The target was an ABC transporter from Eggerthellaceae.

Target sequence: MESEHARAECTPYISAQGLGLRTYAGYVYRDVDVDARKSEVTAVRGRNGSGKTALLLTLAGRMKPTAGTLRVGGFELPRERAKAERHVGLGLFKGLNDLQENLSAARAAQAEFELHGLDSRRESADYLRAWGLADVMEIRVKDLTSEKLAQLGIALAFVGEPDAVAVDDVEDQLTTSQSRGLMELLSRAAREHDAAVVVGVVERELACRADACVYVAKEGE

Starting nanobody, numbered sequentially along the chain: EVQLVESGGGLVQPGGSLRLSCAASGFSLRYYAMSWVRQAPGKGLEWIGRIASKGKTDYNPSLKSLVTISRDNSKNTLYLQMNSLRAEDTATYYCATRDLGSSSSDGFDYWGQGTTVTVSS

Here is the predicted structure of the unmutated complex.
């Protein structure tokens, strides 16, 4: 159907060398190199508790590393962090940016459009339909299946057409088949929105579905 | 209701150029990647190319030098510019798209009715 998309040898949108984050409790992550390119999915792989979430937030400009260099879209972080943040969307990071449980999916999308200064009424409904969420528009966030909630979180991360998106998790409370579907959704979204996607994964088989993979070891491994 | 309507087809001489349009209604084109597909008489479907929501294009390598896809989100319209037309470019041309979240891994969910281009010898 679609022709095979040539993988460009273009400059990575997110480029990080020797990233480390040290706290009094030890390293959260260390000596990490990441190149994430537009139209591609880069997996950040590691066991739960291995610093994946902190690394994803660092790459998204929301957390400062203690070592290494980081460029996002031509901005040097942390100096130009505020500029870079505007170009990076976030999926759901549990406990950080949870959606309001009593809002419908439609209302959550409207709120996200309003945060970006976009026409929220007609445009947000069209947006959810494009993401395959038409049948859940009137369902409250708390009543969504785990799969539809994850899908909604991903869709909302792309509002405003960011150049990069960070997604914390595609596995929690999901079957293997559902997780594979979300990885495919991210791959299509990266291409169709020309965005660099970084996503946290635990399972090797899911990481192998990405265009690139970075491993994050738990300290003491 | 999602509708796609192609226009601009017709008769053109070999070596000529033609611009096709695809008007979308019932949805906002800006959030979709859009494709052009053609079907020559008696032949199968041939994918021409795709334009991402932010404008990046990707083309069938065999047609890359002959076609340009563009979009005008303010008019909710997709375009196909074709140059140096040949007899083998005679076909019905369709615009098509899909919902990103579709469970199908292939194919398009929405198709236009098609517009016919005839390249006379």
């Amino acid at each position: 159907m679609e022709s095979e998309h040539a993988r460009a040898e273009c400059t990575p949108y997110i480029s990080a060398q020797g990233l480390g984050l040290r706290t009094y409790a030890g390293y959260v992550y260390r000596d990490v190199d990441v190149d994430a390119r537009k139209s591609e999915v880069t997996a950040v792989r590691g066991r739960n508790g291995s610093g994946k979430t902190a690394l994803l937030l660092t790459l998204a400009g929301r957390m400062k590393p203690t070592a290494g260099t980081l460029r996002v879209g031509g901005f040097e972080l942390p100096r130009e962090r505020a500029k870079a943040e505007r170009h990076v969307g976030l999926g759901l990071f549990k406990g950080l940016n949870d959606l309001q449980e009593n809002l419908s999916a439609a209302r959550a999308a409207q709120a996200e459009f309003e945060l970006h200064g976009l026409d929220s009424r007609r445009e947000s409904a069209d947006y959810l339909r494009a993401w395959g969420l038409a049948d859940v528009m009137e369902i409250r966030v708390k009543d969504l299946t785990s799969e539809k909630l994850a899908q909604l979180g991903i869709a909302l991360a792309f509002v405003g057409e960011p150049d990069a998106v960070a997604v914390d998790d595609v596995e929690d409370q999901l079957t293997t088949s559902q997780s594979r579907g979300l990885m495919e959704l991210l791959s299509r979204a990266a291409r169709e929105h020309d965005a660099a996607v970084v996503v946290g994964v635990v399972e090797r088989e899911l990481a192998c579905r990405a265009d690139a993979c970075v491993y994050v070891a738990k300290e003491g491994e | 209701e999602v509708q796609l309507v192609e226009s601009g087809g017709g008769l053109v001489q070999p070596g000529g150029s033609l611009r096709l349009s695809c008007a979308a209604s019932g949805f906002s084109l800006r959030y979709y990647a859009m494709s052009w597909v053609r079907q020559a008489p008696g032949k199968g479907l041939e994918w021409i190319g795709r334009i991402a929501s932010k404008g990046k294009t990707d083309y069938n390598p065999s047609l890359k030098s002959l076609v340009t896809i563009s979009r005008d989100n303010s008019k909710n319209t997709l375009y196909l510019q074709m140059n140096s037309l040949r007899a083998e470019d005679t076909a019905t041309y369709y615009c098509a798209t899909r919902d990103l979240g579709s469970s199908s891994s292939d194919g398009f969910d929405y198709w236009g009715q098609g517009t016919t281009v005839t390249v006379s010898s």

All structures and binding outcomes here came from computation, and none was measured experimentally.

## Round 1: S53M+Y59D+G101R

In CDR2, Ser53 hydrogen-bonded to the target's Glu161, Glu192 and His193, while Tyr59 had no lasting contact. Gly101 in CDR3 shared a backbone hydrogen bond with target Ala130.

Computed binding was essentially unchanged, so the starting design stayed. Met53 packed against target Glu192 and His193 but lost the bonds to Glu161 and His193, and Asp59 found no partner. Arg101 traded the Ala130 bond for a salt bridge to target Glu147, a hydrogen bond to Gln151 and some packing. Gains and losses may have cancelled.

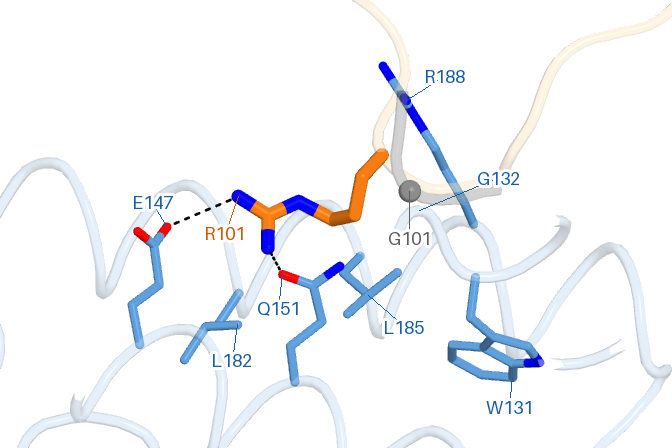
G101R near target Glu147, Gln151 and Leu185, with the old side chain gray, the new one orange and target residues blue. Throughout, dashed lines are the polar contacts of just the one model drawn; the text goes by what most predictions agree on, which may be fewer bonds.

## Round 2: S105R

Ser105 in CDR3 made a backbone hydrogen bond to target Arg188. With arginine there, predicted binding was weaker, and the mutation was dropped. Arg105 held no stable contact, possibly because its positive charge was unwelcome beside the target's arginine.

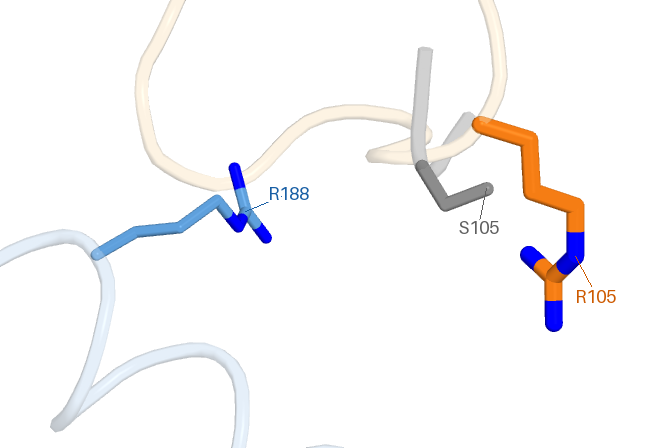
S105R with target Arg188.

## Round 3: D106Y

The next CDR3 residue, Asp106, only grazed target Arg188. Computed binding went down with tyrosine, so aspartate stayed. Tyr106 did not engage the target. Losing a negative charge near Arg188 may have mattered, though the contacts offered little explanation.

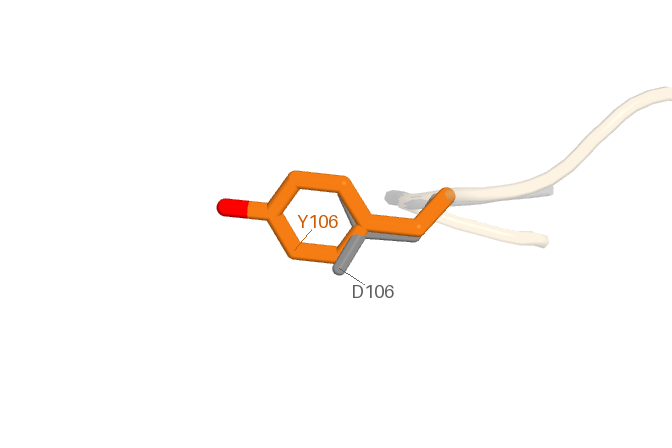
D106Y, with no target residue close enough to be drawn.

## Round 4: Y31F

Tyr31 in CDR1 lay against the target's helical residues Phe113, Glu123 and Tyr127, and hydrogen-bonded to Glu123.

The modelled interaction got stronger, making this the best design so far. Phe31 kept the same packing partners without the hydrogen bond. The ring was probably what this partly aromatic patch needed, and the hydroxyl's bond may not have repaid the cost of removing its surrounding water.

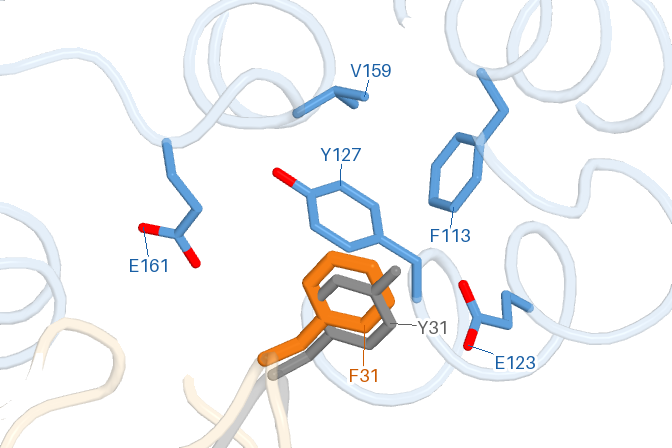
Y31F beside target Phe113, Glu123 and Tyr127.

## Round 5: A33H+S53H+D99V

Ala33 in CDR1 rested on target Glu192, Ser53 bonded to target Glu161, Glu192 and His193, and Asp99 in CDR3 sat against target Ala130.

Predicted binding was much weaker, and the set was discarded. His33 still touched Glu192. His53 bonded to Glu161 and His193 but lost the backbone link to Glu192, while Val99 made only glancing contacts. The binder's Lys54 also lost its salt bridge to target Asp163. Two larger residues may have crowded the area around Glu192, but no single mutation could be blamed.

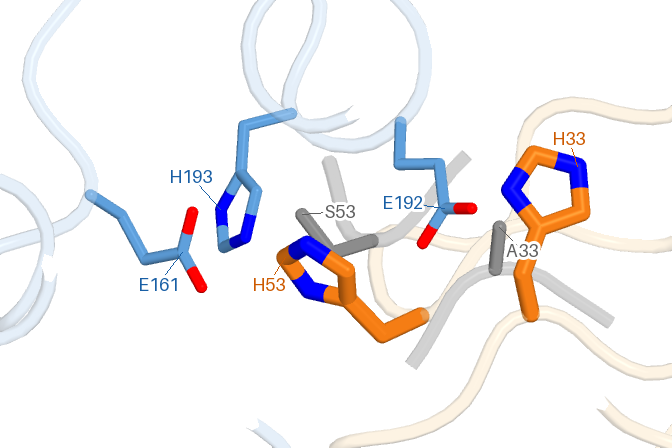
S53H+A33H with target Glu161, Glu192 and His193.

## Round 6: K56R+D99F+S102W

Lys56 in CDR2 hydrogen-bonded to target Ser39 and leaned on Asp194. In CDR3, Asp99 touched target Ala130 and Ser102 brushed target Arg188.

Computed binding went down sharply, and none of these was kept. The variant could not be placed reliably on the target, so its contacts were unknown. Two bulky aromatics might have been too much for CDR3 to accommodate.

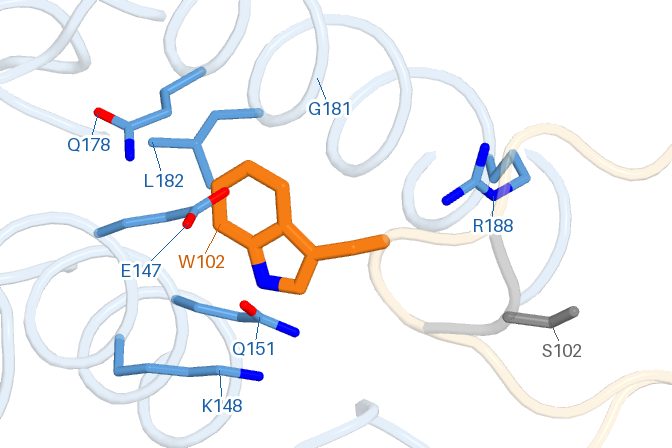
S102W laid onto the earlier design's pose, near target Gln151, Leu182 and Arg188.

## Round 7: S53M

This mutation returned alone, again replacing the serine bonded to target Glu161, Glu192 and His193. The modelled interaction got weaker, so Ser53 remained.

Met53 preserved the backbone bond to Glu192 and packed against His193, but the hydrogen bonds to Glu161 and His193 disappeared. A small hydroxyl apparently suited this polar spot better. The accompanying mutations in round 1 may have offset such a cost, although that design still had Tyr31.

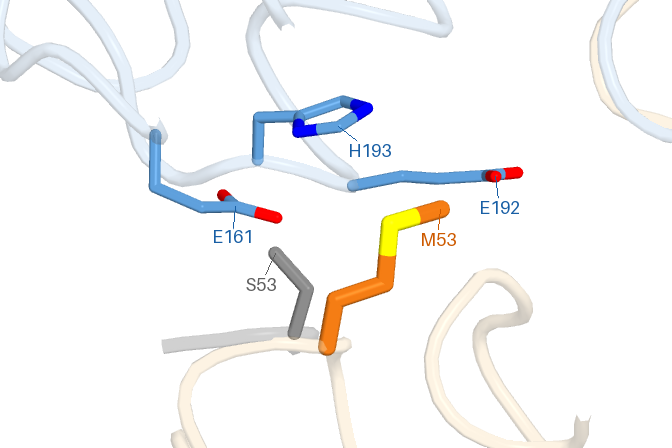
S53M beside target Glu161, Glu192 and His193.

## Round 8: F27Q+Y32G+S53K

In CDR1, Phe27 skimmed target Asp126 and Arg129, and Tyr32 rested on target Ala130. Ser53 held its bonds to target Glu161, Glu192 and His193.

Predicted binding was far weaker, and the variant was set aside with no dependable binding geometry. Removing two aromatics could have loosened CDR1 while lysine disrupted the serine's bonds, but these effects could not be separated.

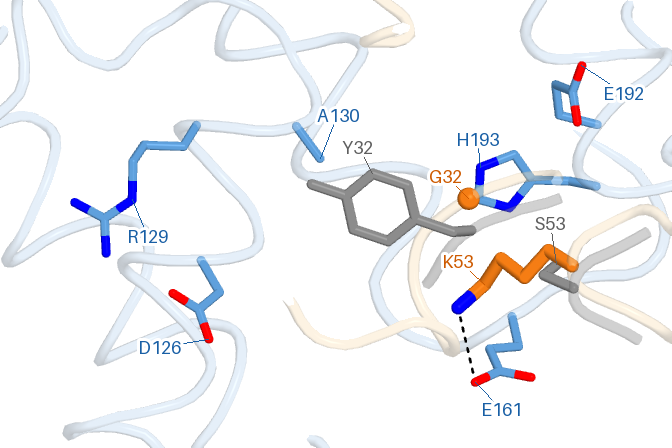
S53K+Y32G with target Ala130, Glu161, Glu192 and His193.

## Round 9: R98Y+D99Q+G101N

Arg98 in CDR3 formed a salt bridge with target Glu192 while sitting near the like-charged target Arg188. Asp99 packed against target Ala130, and Gly101 bonded to its backbone.

Computed binding went down, leaving the Y31F variant as the best design so far. Yet new hydrogen bonds were plentiful: Tyr98 to target Glu192, Gln99 to the backbone of target Arg129, and Asn101 to target Trp131, Gly132 and Gln151. They perhaps failed to make up for the lost salt bridge and Ala130 contacts.

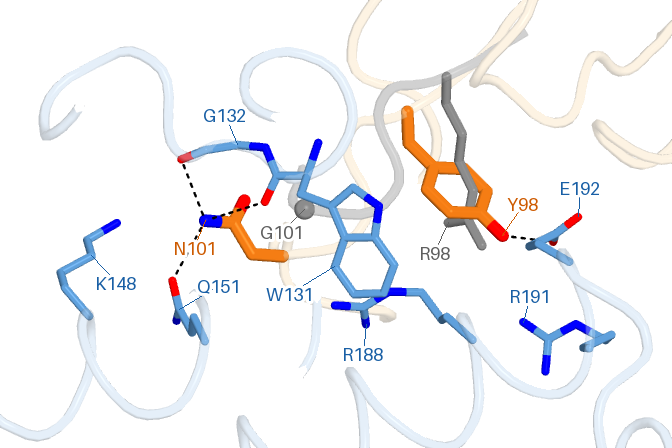
G101N+R98Y among target Trp131, Gly132, Gln151, Arg188 and Glu192.

## Round 10: A33M

Ala33 sat against target Glu192. With methionine, the modelled interaction got weaker, and alanine was retained. Met33 touched the same glutamate and gained nothing else. Space beside that charged residue may have been limited, which would also fit the histidine in round 5.

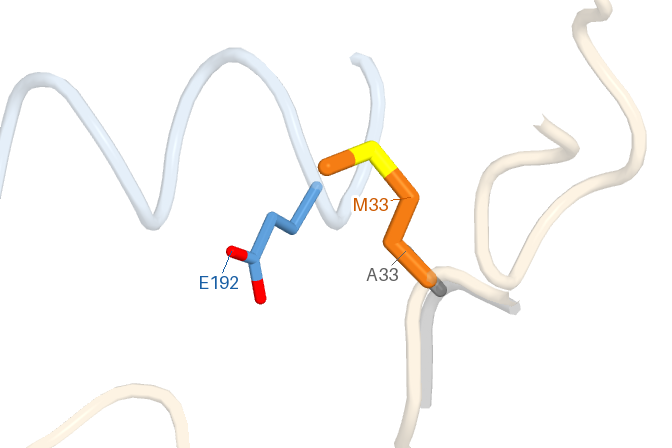
A33M next to target Glu192.

## Round 11: L100I

Leu100 in CDR3 nestled among the target's helical residues Trp131, Arg188, Ala189 and Glu192, with backbone hydrogen bonds to Ala130 and Arg188.

Predicted binding was stronger, and L100I joined Y31F in the best design so far. Ile100 had the same partners, while the binder's Phe31 stopped packing against target Glu123, so the contacts did not explain the gain. A side chain branched nearer the backbone may have fitted better or steadied the loop.

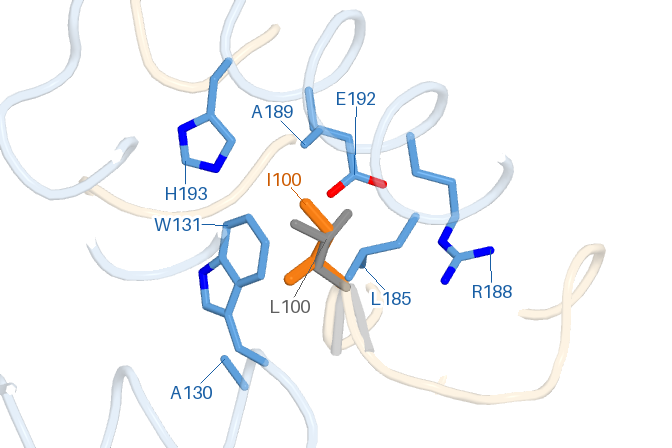
L100I among target Ala130, Trp131, Arg188, Ala189 and Glu192.

## Round 12: R30E+R50Y+R98W

Arg30 in CDR1 made faint contact with target Leu118, Glu123 and Glu161. Arg50 in CDR2 lay near target Arg191, and Arg98 near target Arg188.

Computed binding went down steeply, so all three arginines stayed. No trustworthy arrangement of the complex emerged. Glu30 may have been repelled by the target's glutamates, or the aromatics may not have fitted.

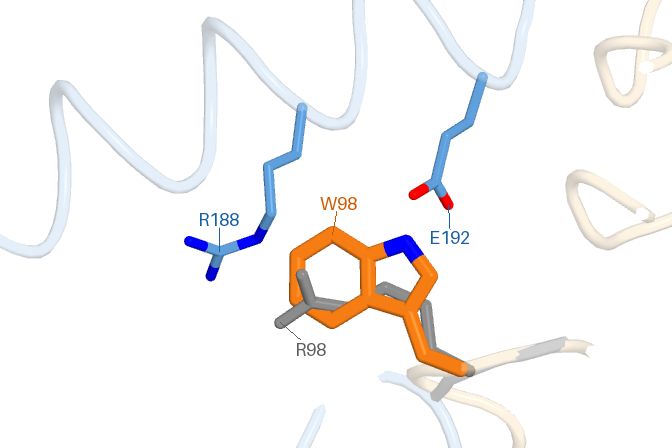
R98W laid onto the earlier design's pose, with target Arg188 and Glu192.

## Round 13: I100V+G101A+S105E

Ile100 occupied the patch formed by target Trp131, Arg188, Ala189 and Glu192, and Gly101 bonded to the backbone of target Ala130. Ser105 by now had no persistent contact.

The modelled interaction got stronger, and all three mutations were carried forward. Val100 kept the isoleucine's contacts, while Ala101 retained the backbone bond and added packing against Trp131. Glu105 had no steady partner, and the binder's Lys54 lost its salt bridge to target Asp163 along with its proximity to target Lys38. The new methyl at 101 was a plausible contributor, as was longer-range attraction between Glu105 and target Arg188, but neither was tested alone.

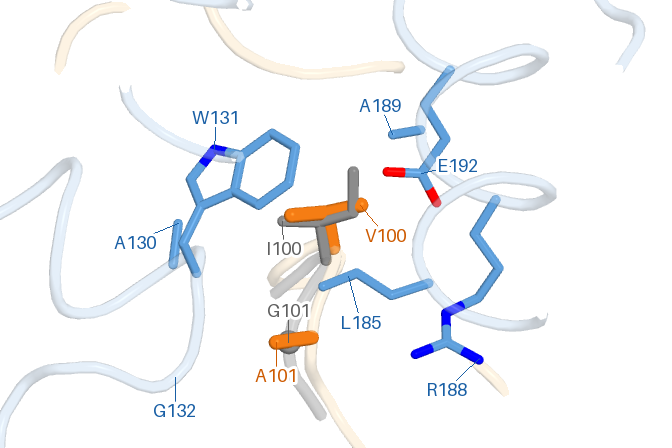
I100V+G101A with target Ala130, Trp131, Arg188 and Ala189.

## Round 14: R98E

Arg98 still lay close to target Arg188, and this mutation reversed its charge. Predicted binding was much weaker, so the arginine stayed. The variant had no reliable placement on the target. Target Glu192, an earlier salt-bridge partner of Arg98, was also nearby and may have repelled the glutamate.

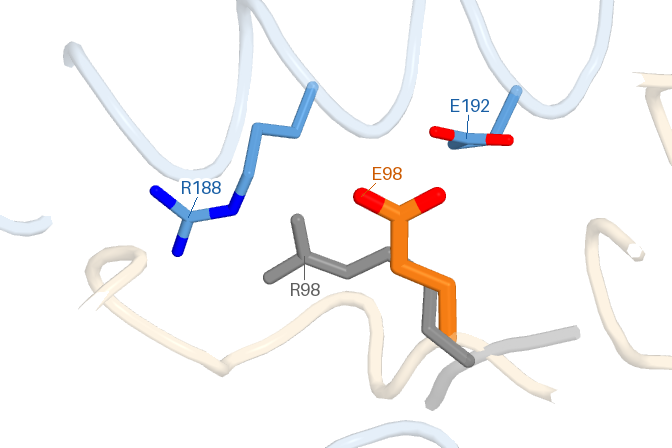
R98E near target Arg188 and Glu192.

## The final design and what the predictions favored

The overall best came from round 13 and carried Y31F+L100V+G101A+S105E. Its predicted binding was far stronger than that of the starting nanobody, with a confidently modelled interface.

Final sequence: EVQLVESGGGLVQPGGSLRLSCAASGFSLRFYAMSWVRQAPGKGLEWIGRIASKGKTDYNPSLKSLVTISRDNSKNTLYLQMNSLRAEDTATYYCATRDVASSSEDGFDYWGQGTTVTVSS

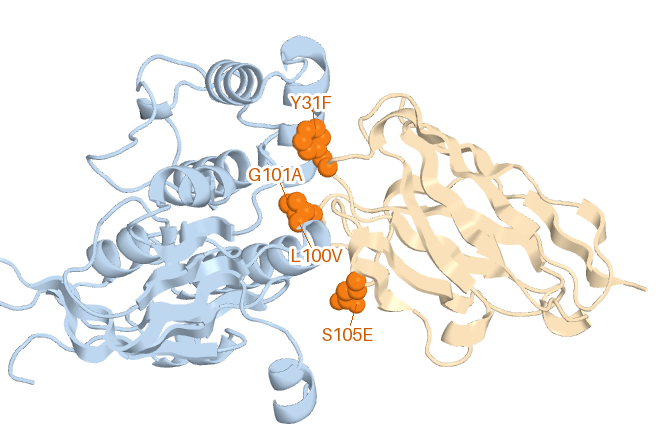
The final complex, with the target pale blue, the binder pale orange and side chains that differ from the start as orange spheres.

The predictions favored a plain aromatic ring at binder position 31, against target Phe113 and Tyr127. In CDR3, they preferred a β-branched hydrophobic residue at 100 and accommodated alanine at 101, both packing against target Trp131 and bonding to the Ala130 backbone. In CDR2, they favored serine at 53 for its bonds to target Glu161, Glu192 and His193, while Lys54 and Lys56 held the target loops around Asp194.

They also favored keeping binder position 33 small and retaining Asp106 and Arg98, despite the latter's like-charged neighbor. The changes to avoid were methionine at 33 or 53, arginine at 105, glutamate at 98, and combinations that added several bulky rings or stripped aromatics from CDR1. Overall, modest changes in shape at existing contacts did more for predicted binding than large new side chains or extra hydrogen bonds.